Designing a minibinder against a bacterial tRNA (cmo5U34)-methyltransferase

A tyrosine at the end of a beta strand is the landmark of this site on the bacterial tRNA (cmo5U34)-methyltransferase, offering a binder both a backbone to pair with and an aromatic ring to lean on. All structures and outcomes here are computed predictions, with no experimental check behind them.

Target sequence: MNQVAQSKFPELEFITSSVEEARLEPSDLIISYYFLQFILPDKRIKILSKIYESLVEGGAFILFEKEIMTDPKVNKLIVSNYIKFKQEHGFSPEEILSKQLSLEGVMINHTHAENKEILKSTGFHHVETIMRYGEFNGYICFK

Starting binder, 65 residues: MSAPTIRIEGIELPSGRLIIADASEYFDPPKFEAREEDGVLHVSIESPDPDFLPRRIDLVIRVRR

In silico complex, binder last:
Amino acid sequence: MNQVAQSKFPELEFITSSVEEARLEPSDLIISYYFLQFILPDKRIKILSKIYESLVEGGAFILFEKEIMTDPKVNKLIVSNYIKFKQEHGFSPEEILSKQLSLEGVMINHTHAENKEILKSTGFHHVETIMRYGEFNGYICFK
Amino acid sequence: MSAPTIRIEGIELPSGRLIIADASEYFDPPKFEAREEDGVLHVSIESPDPDFLPRRIDLVIRVRR
């Protein structure tokens, strides 16, 4: 997938859904880019533990995830406004609907509080939010 | 709704090994680019999928080797 970047930077490694089974070499930085939300929640804890163990002392984990809001009314508002945003930026209703249907039963999202709790319980001492744009969230965590 | 790029600077790490995990088996994978200049690693993550905002994330990492 990112073979060109890998060949220019051999210390850069790309890993996909096989992370649970892979042996991770000690690493300074691990980035999860909207990846964990497609993994069943009980498997996420195991994967996060593997990530934590694979980091060197002082290493960092950066996580990007779509999140849901705790209040259902607020959540519907956030989601509906993002749909309007997509329409204003050239997406047809058919494209928007098709994408939402493709994610049904595949993408499982947690709240901001749930994700912070999971990260803290994994062992990270510092879990900080670095981005919040509606549903889209980013964290940095240090070992 | 125009936050096409988020830039994170000032990350300091003890060595240069980096692992990236993405959802390439499920949906359109992001484009990752990396370059290094004088012990500073620049990593860019760009989403081809409009369902993931921001469309671009830039990381500036100082690495000591």
């Amino acid at each position: 997938m990112n073979q060109v970047a890998q060949s220019k930077f051999p210390e850069l490694e790309f890993i996909t859904s096989s992370v649970e089974e892979a042996r991770l070499e000690p690493s300074d930085l691990i980035i999860s880019y909207y990846f964990l939300q497609f993994i069943l929640p009980d498997k996420r804890i195991k994967i996060l533990s593997k990530i934590y163990e694979s980091l060197v002392e002082g290493g960092a984990f950066i996580l990007f995830e779509k999140e849901i809001m705790t209040d259902p009314k607020v959540n519907k508002l956030i989601v509906s406004n993002y749909i309007k945003f997509k329409q204003e930026h050239g997406f047809s209703p058919e494209e928007i609907l098709s994408k939402q249907l493709s994610l049904e039963g595949v993408m499982i999202n947690h709240t901001h509080a749930e994700n912070k709790e999971i990260l803290k319980s994994t062992g990270f001492h510092h879990v900080e939010t670095i981005m919040r744009y509606g549903e889209f969230n980013g964290y940095i965590c240090f070992k | 709704m125009s936050a096409p790029t988020i830039r994170i600077e000032g990350i300091e790490l003890p060595s240069g090994r980096l692992i990236i995990a993405d959802a390439s088996e499920y949906f359109d994978p992001p484009k990752f680019e990396a370059r290094e200049e004088d012990g500073v690693l620049h990593v860019s993550i760009e989403s081809p999928d409009p369902d993931f905002l921001p469309r671009r994330i830039d990381l500036v990492i100082r690495v000591r080797r």

That tyrosine is the target's Tyr33. The binder's second strand, residues 17 to 21, lies between the target strands carrying Glu13 to Ile15 and Leu29 to Tyr33. Each candidate mutates the reference, meaning the best binder so far, and is compared with it.

The first candidate has valine in place of Ala21, whose backbone pairs with target Ile31 and Tyr33, and arginine in place of Phe27, a loop residue against target Phe38. The calculation has no preference, so the reference stands. Val21 keeps the pairing, while Arg27 trades Phe38 for a hydrogen bond to the Tyr33 backbone, perhaps an even exchange.

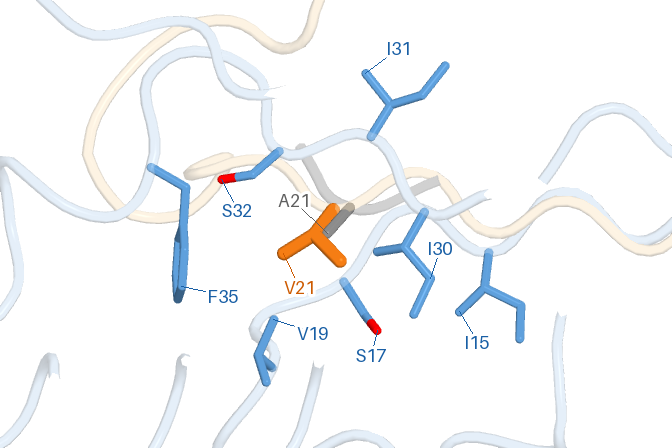
Valine in place of Ala21 near target Ile31 and Phe35, with the old side chain gray, the new one orange and target residues blue. Only one of the repeated predictions is pictured each time, with dashes for its possible hydrogen bonds; some don't hold up in repeat predictions, and the text doesn't count them.

Next comes leucine in place of Ala21, which touches target Phe35, with alanine in place of Phe52, a loop residue against target Tyr34, Lys66 and Phe136. The result is a tie, and neither is kept. Leu21 also reaches target Ile30, Ser32 and Ile51, while Ala52 meets only Tyr33 and Tyr34. Extra packing on the strand may offset the missing ring.

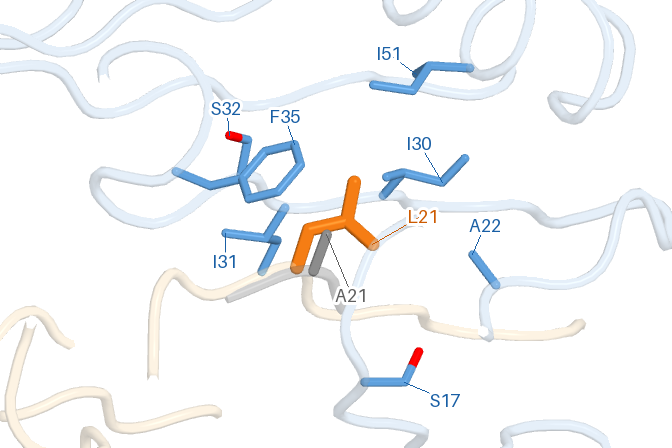
Leucine in place of Ala21 among target Ile30, Ser32, Phe35 and Ile51.

Arginine in place of Phe32 alters a third-strand contact with target Asn2 and Phe14, and glutamine in place of Pro50 alters a loop contact with target Tyr82 and Phe91. This pair is neither favored nor disfavored, and is dropped. Arg32 loses Asn2 but still lies against Phe14, plausibly through its aliphatic stem, and Gln50 reproduces the proline's contacts.

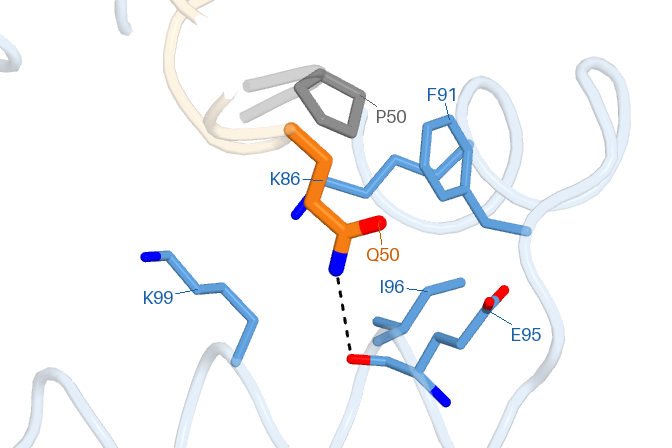
Glutamine in place of Pro50 near target Lys86, Phe91 and Lys99.

Just past the second strand, a candidate carries threonine in place of Asp22, backbone-bonded to target Ile15, and serine in place of Ala23, which rests on target Phe38. It comes out level, leaving the reference unchanged. Thr22 adds a hydrogen bond to the target's Tyr33 backbone, but Ser23 only grazes Phe38 and binder Glu25 lets go of target Ser17, so gains and losses may cancel.

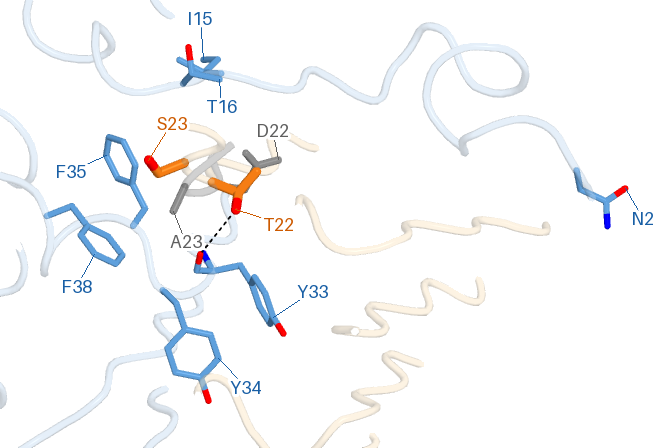
Threonine in place of Asp22 and serine in place of Ala23, near target Ile15, Tyr33 and Phe38.

Valine in place of Ile19 shortens a strand side chain lying against target Ile15, Leu24, Ser27 and Ile30. With it comes methionine in place of Phe52, the ring against target Tyr34, Lys66 and Phe136. The calculation is indifferent, and both are set aside. Val19 retains Ile15, Ile30 and the backbone pairing, which may be what matters there, while flexible Met52 settles on Tyr33 and Tyr34.

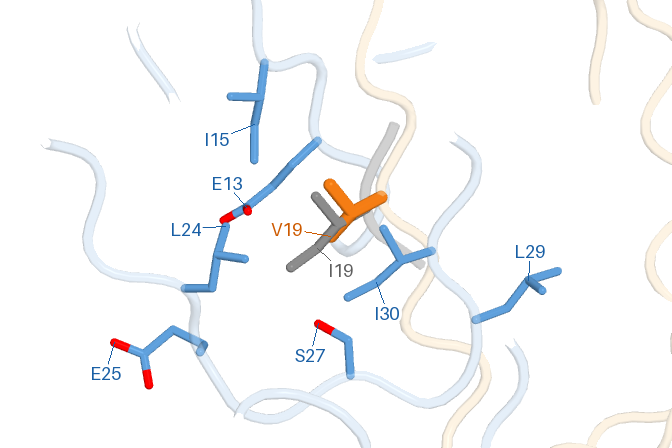
Valine in place of Ile19 among target Ile15, Leu24, Ser27 and Ile30.

Another candidate puts valine in place of Leu18, which pairs with target Glu11 and Glu13 and touches Leu12, Leu29 and Ile31. It also has arginine in place of Ala34, a third-strand residue just brushing target Phe9 and Leu12. Nothing separates it from the reference, which stays. Val18 gives up Glu11 and Ile31, while Arg34 now lies on Leu12, possibly compensating.

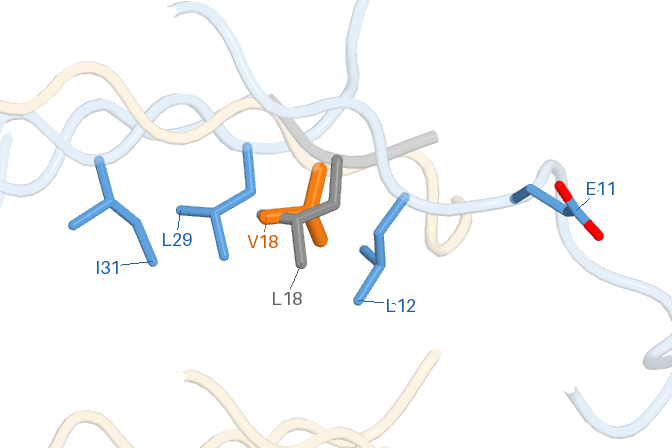
Valine in place of Leu18 beside target Glu11, Leu12, Leu29 and Ile31.

Tryptophan in place of Phe32 enlarges the ring beside target Asn2 and Phe14, and methionine in place of Arg65 changes the terminal residue salt-bridged to target Glu11. This is a draw, and neither carries forward. Trp32 adds target Leu12, while Met65 hardly meets the target. The salt bridge may be worth little, as is common at exposed chain ends, or the larger ring may cover its loss.

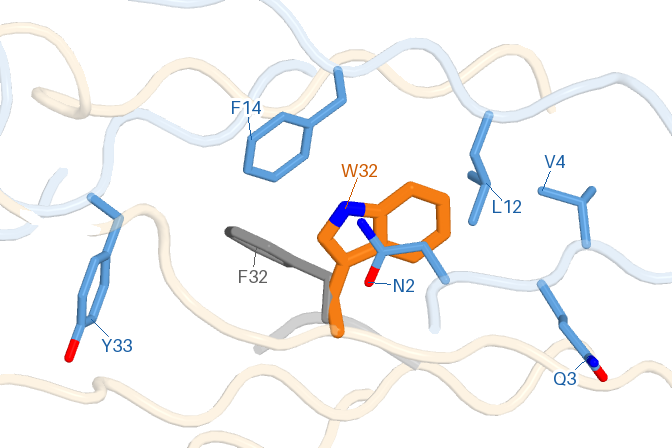
Tryptophan in place of Phe32 near target Asn2, Leu12 and Phe14.

On the second strand, asparagine goes in place of Arg17, which salt-bridges to target Glu13, and valine in place of Ile20, which pairs with target Glu13 and Ile15 and touches Phe14 and Ile31. The calculation leans neither way, so the reference holds. Asn17 hydrogen-bonds to the target's Pro26 backbone and stays paired with Asp28 and Leu29, while Val20 keeps only Ile31. The contacts do not explain why the losses cost so little.

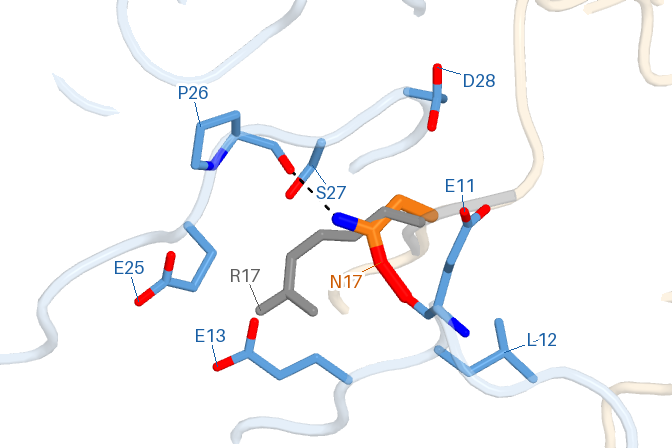
Asparagine in place of Arg17 near target Glu13, Pro26 and Asp28.

The loop before that strand receives valine in place of Ile11, which skims target Ile62, and glutamine in place of Ser15, which bonds to target Asp28 through both backbone and side chain. This candidate is favored by the calculation and becomes the reference. Val11 sits against target Phe142, Gln15 keeps the backbone bond, and binder Ile6 and Ile8 gain target Ile130 and Ile140, respectively. Better hydrophobic seating is a likely reason, though neither mutation can be credited alone.

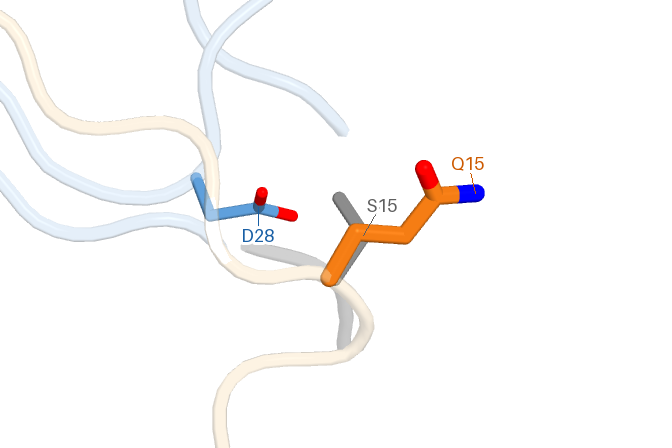
Glutamine in place of Ser15 beside target Asp28.

Tyrosine in place of Glu33 and serine in place of Glu37 remove third-strand charges that have no lasting contact with the target. The outcome is essentially unchanged, and the glutamates stay. Tyr33 finds target Gln6 and Ser37 finds no partner, suggesting that these positions are peripheral.

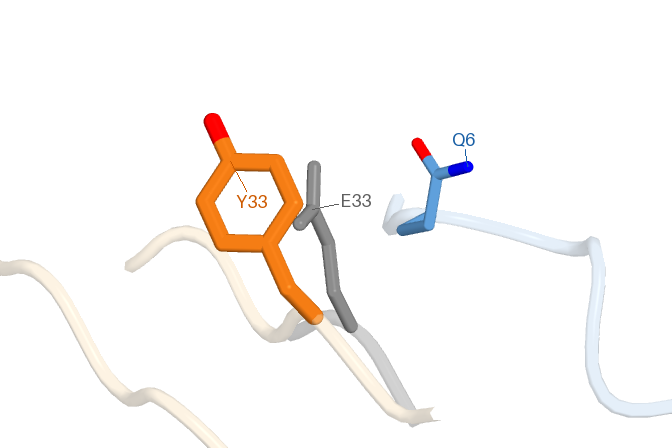
Tyrosine in place of Glu33 beside target Gln6.

Then come two loop mutations: serine in place of Glu12, which has no settled target partner, and proline in place of Ser24, only lightly touching target Thr16. The calculation favors the pair, and both join the reference. Ser12 forms a backbone hydrogen bond with target Gly58, and Pro24 rests against Thr16. The new bond, a loop stiffened by proline, or both could be responsible.

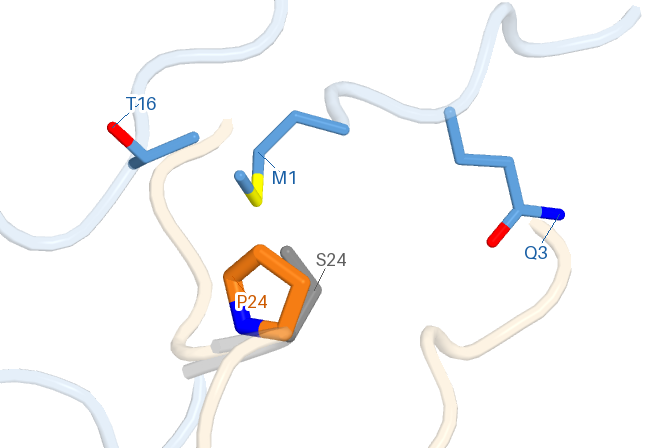
Proline in place of Ser24 near target Met1, Gln3 and Thr16.

Valine in place of Ile19 now appears with threonine in place of Asp22. In this reference, the isoleucine touches target Glu13, Ile15, Ser27 and Ile30, and the aspartate pairs with the Ile15 backbone. The combination is favored and carried forward. Val19 keeps Ile15 and Ile30, Thr22 keeps the backbone bond, and binder Pro4 and Phe52 gain target Tyr133 and Tyr33, respectively. Each mutation appears in an earlier tie, so the benefit seems to depend on context, and the local contacts do not account for it.

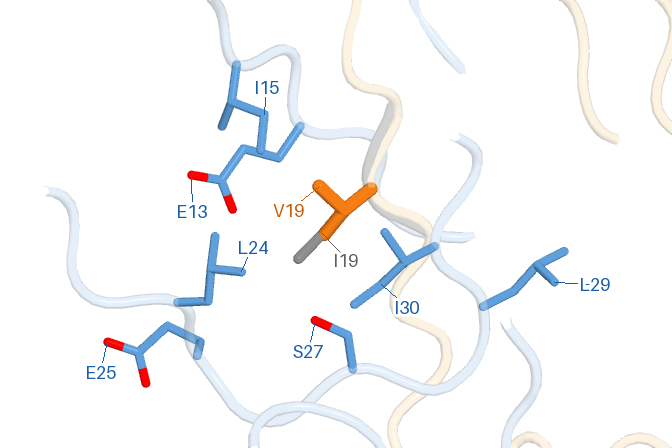
Valine in place of Ile19 near target Glu13, Ile15, Ser27 and Ile30.

Arginine in place of Glu9 reverses a first-strand charge at the fringe of target Phe142, and leucine in place of Pro30 changes a loop residue resting on target Tyr33. The calculation strongly disfavors this candidate, and it is discarded. The binder shifts on the target: Arg9 salt-bridges to target Glu11, Leu30 has no stable contact, and binder Pro4, Ile6 and Ile8 leave target Tyr133, Ile130 and Ile140. The new charge pair may draw the binder out of position, or the proline may be needed to shape its loop.

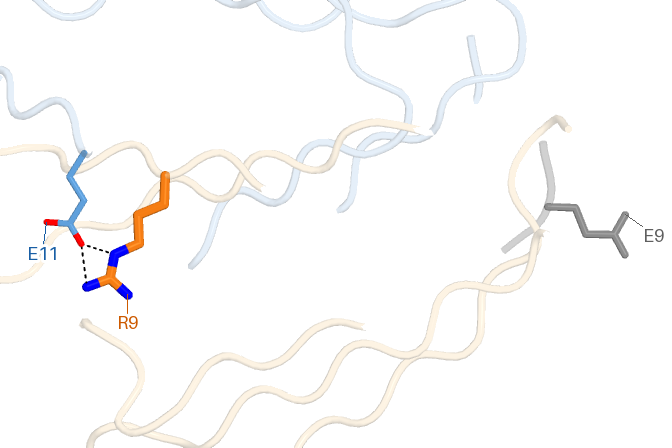
Arginine in place of Glu9 beside target Glu11, with the old binder laid onto the new pose.

Leucine in place of Tyr26 changes a loop residue that touches target Phe38 and Val106 and bonds through its backbone to Lys99. Alongside it is valine in place of Phe52, currently against target Tyr33, Tyr34 and Phe136. The pair is disfavored, so both rings stay. Leu26 retains only Phe38, Val52 only Tyr34, and binder Ser12 loses target Gly58. Reduced aromatic packing is a plausible cause, but alanine and methionine are tolerated at position 52 in earlier candidates, so that ring cannot be called essential.

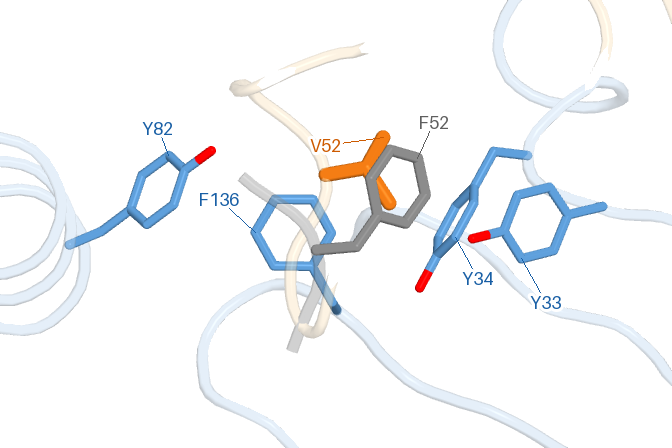
Valine in place of Phe52 among target Tyr33, Tyr34, Tyr82 and Phe136.

In the loops flanking the second strand, arginine goes in place of Pro14, now touching target Val56, and serine in place of Ala23, against target Phe35 and Phe38. Favored by the calculation, this becomes the reference. Arg14 bonds to target Asp28 through its backbone, so its charge need not be involved. Ser23 stays on Phe38 and hydrogen-bonds to the target's Tyr34 backbone, a bond absent from the earlier Ser23 candidate. Either new bond may help secure the strand's ends.

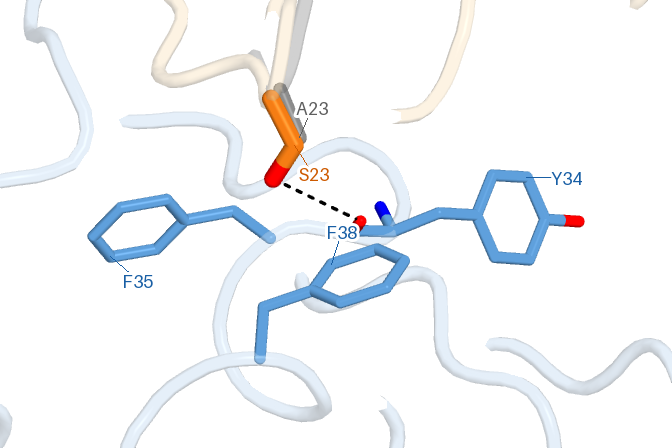
Serine in place of Ala23 beside target Tyr34, Phe35 and Phe38.

Leucine in place of Ala21, still against target Phe35, is then paired with asparagine in place of Pro50, against target Phe91. The calculation rates this about equal to the reference, and neither is adopted. Leu21 adds target Ile15, Ile30 and Ile51, and Asn50 meets Tyr82 and Phe85, but binder Asp51 loses target Lys86 and Phe91. Position 21 appears to have room for bulk without clearly rewarding it.

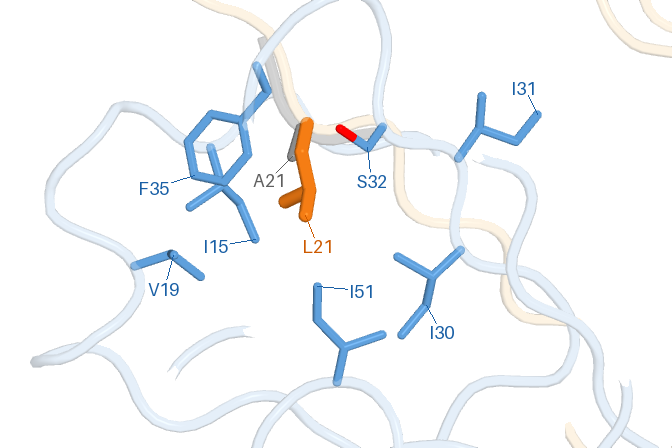
Leucine in place of Ala21 among target Ile15, Ile30, Phe35 and Ile51.

The best design overall carries Val11, Ser12, Arg14, Gln15, Val19, Thr22, Ser23 and Pro24. The calculation strongly favors it over the start, and its interface is predicted with confidence.

Final binder: MSAPTIRIEGVSLRQGRLVIATSPEYFDPPKFEAREEDGVLHVSIESPDPDFLPRRIDLVIRVRR

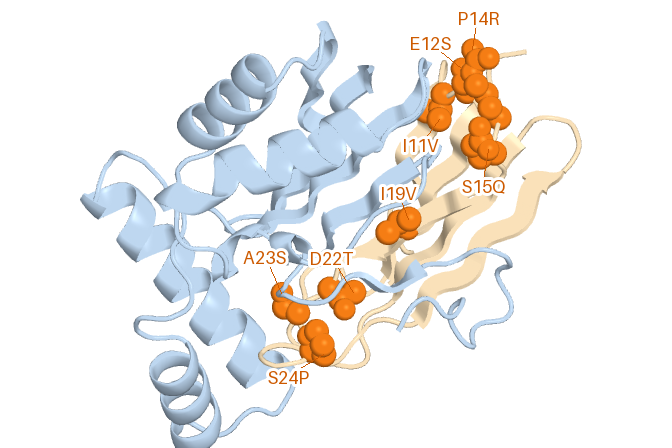
The whole final complex, with the target pale blue, the binder pale orange and side chains that differ from the start as orange spheres.

What the predictions favor against this target is a binder strand at positions 17 to 21, paired with the target's backbone along both edges. Positions 18 to 20 suit aliphatic side chains, with valine enough at 19, and alanine suffices at 21. The retained mutations cluster in and around this strand. Before it, the favored loop places a compact hydrophobic residue at 11 against target Phe142 and offers backbone hydrogen bonds to target Gly58 and Asp28. After it come small hydroxyl side chains at 22 and 23, the latter reaching the target's Tyr34 backbone, and proline at 24. These mutations arrive in pairs, so their individual contributions remain uncertain.

Further out, the predictions favor keeping binder Ile6 and Ile8 on target Ile130 and Ile140, binder Tyr26 on target Phe38 and Val106, and binder Pro30 and Phe52 around target Tyr33. Extra bulk at 21 or 32 and changes at 33 and 37 show no clear benefit. The combinations to avoid are a positive charge at 9 with loss of the proline at 30, and smaller aliphatic residues replacing the rings at 26 and 52 together.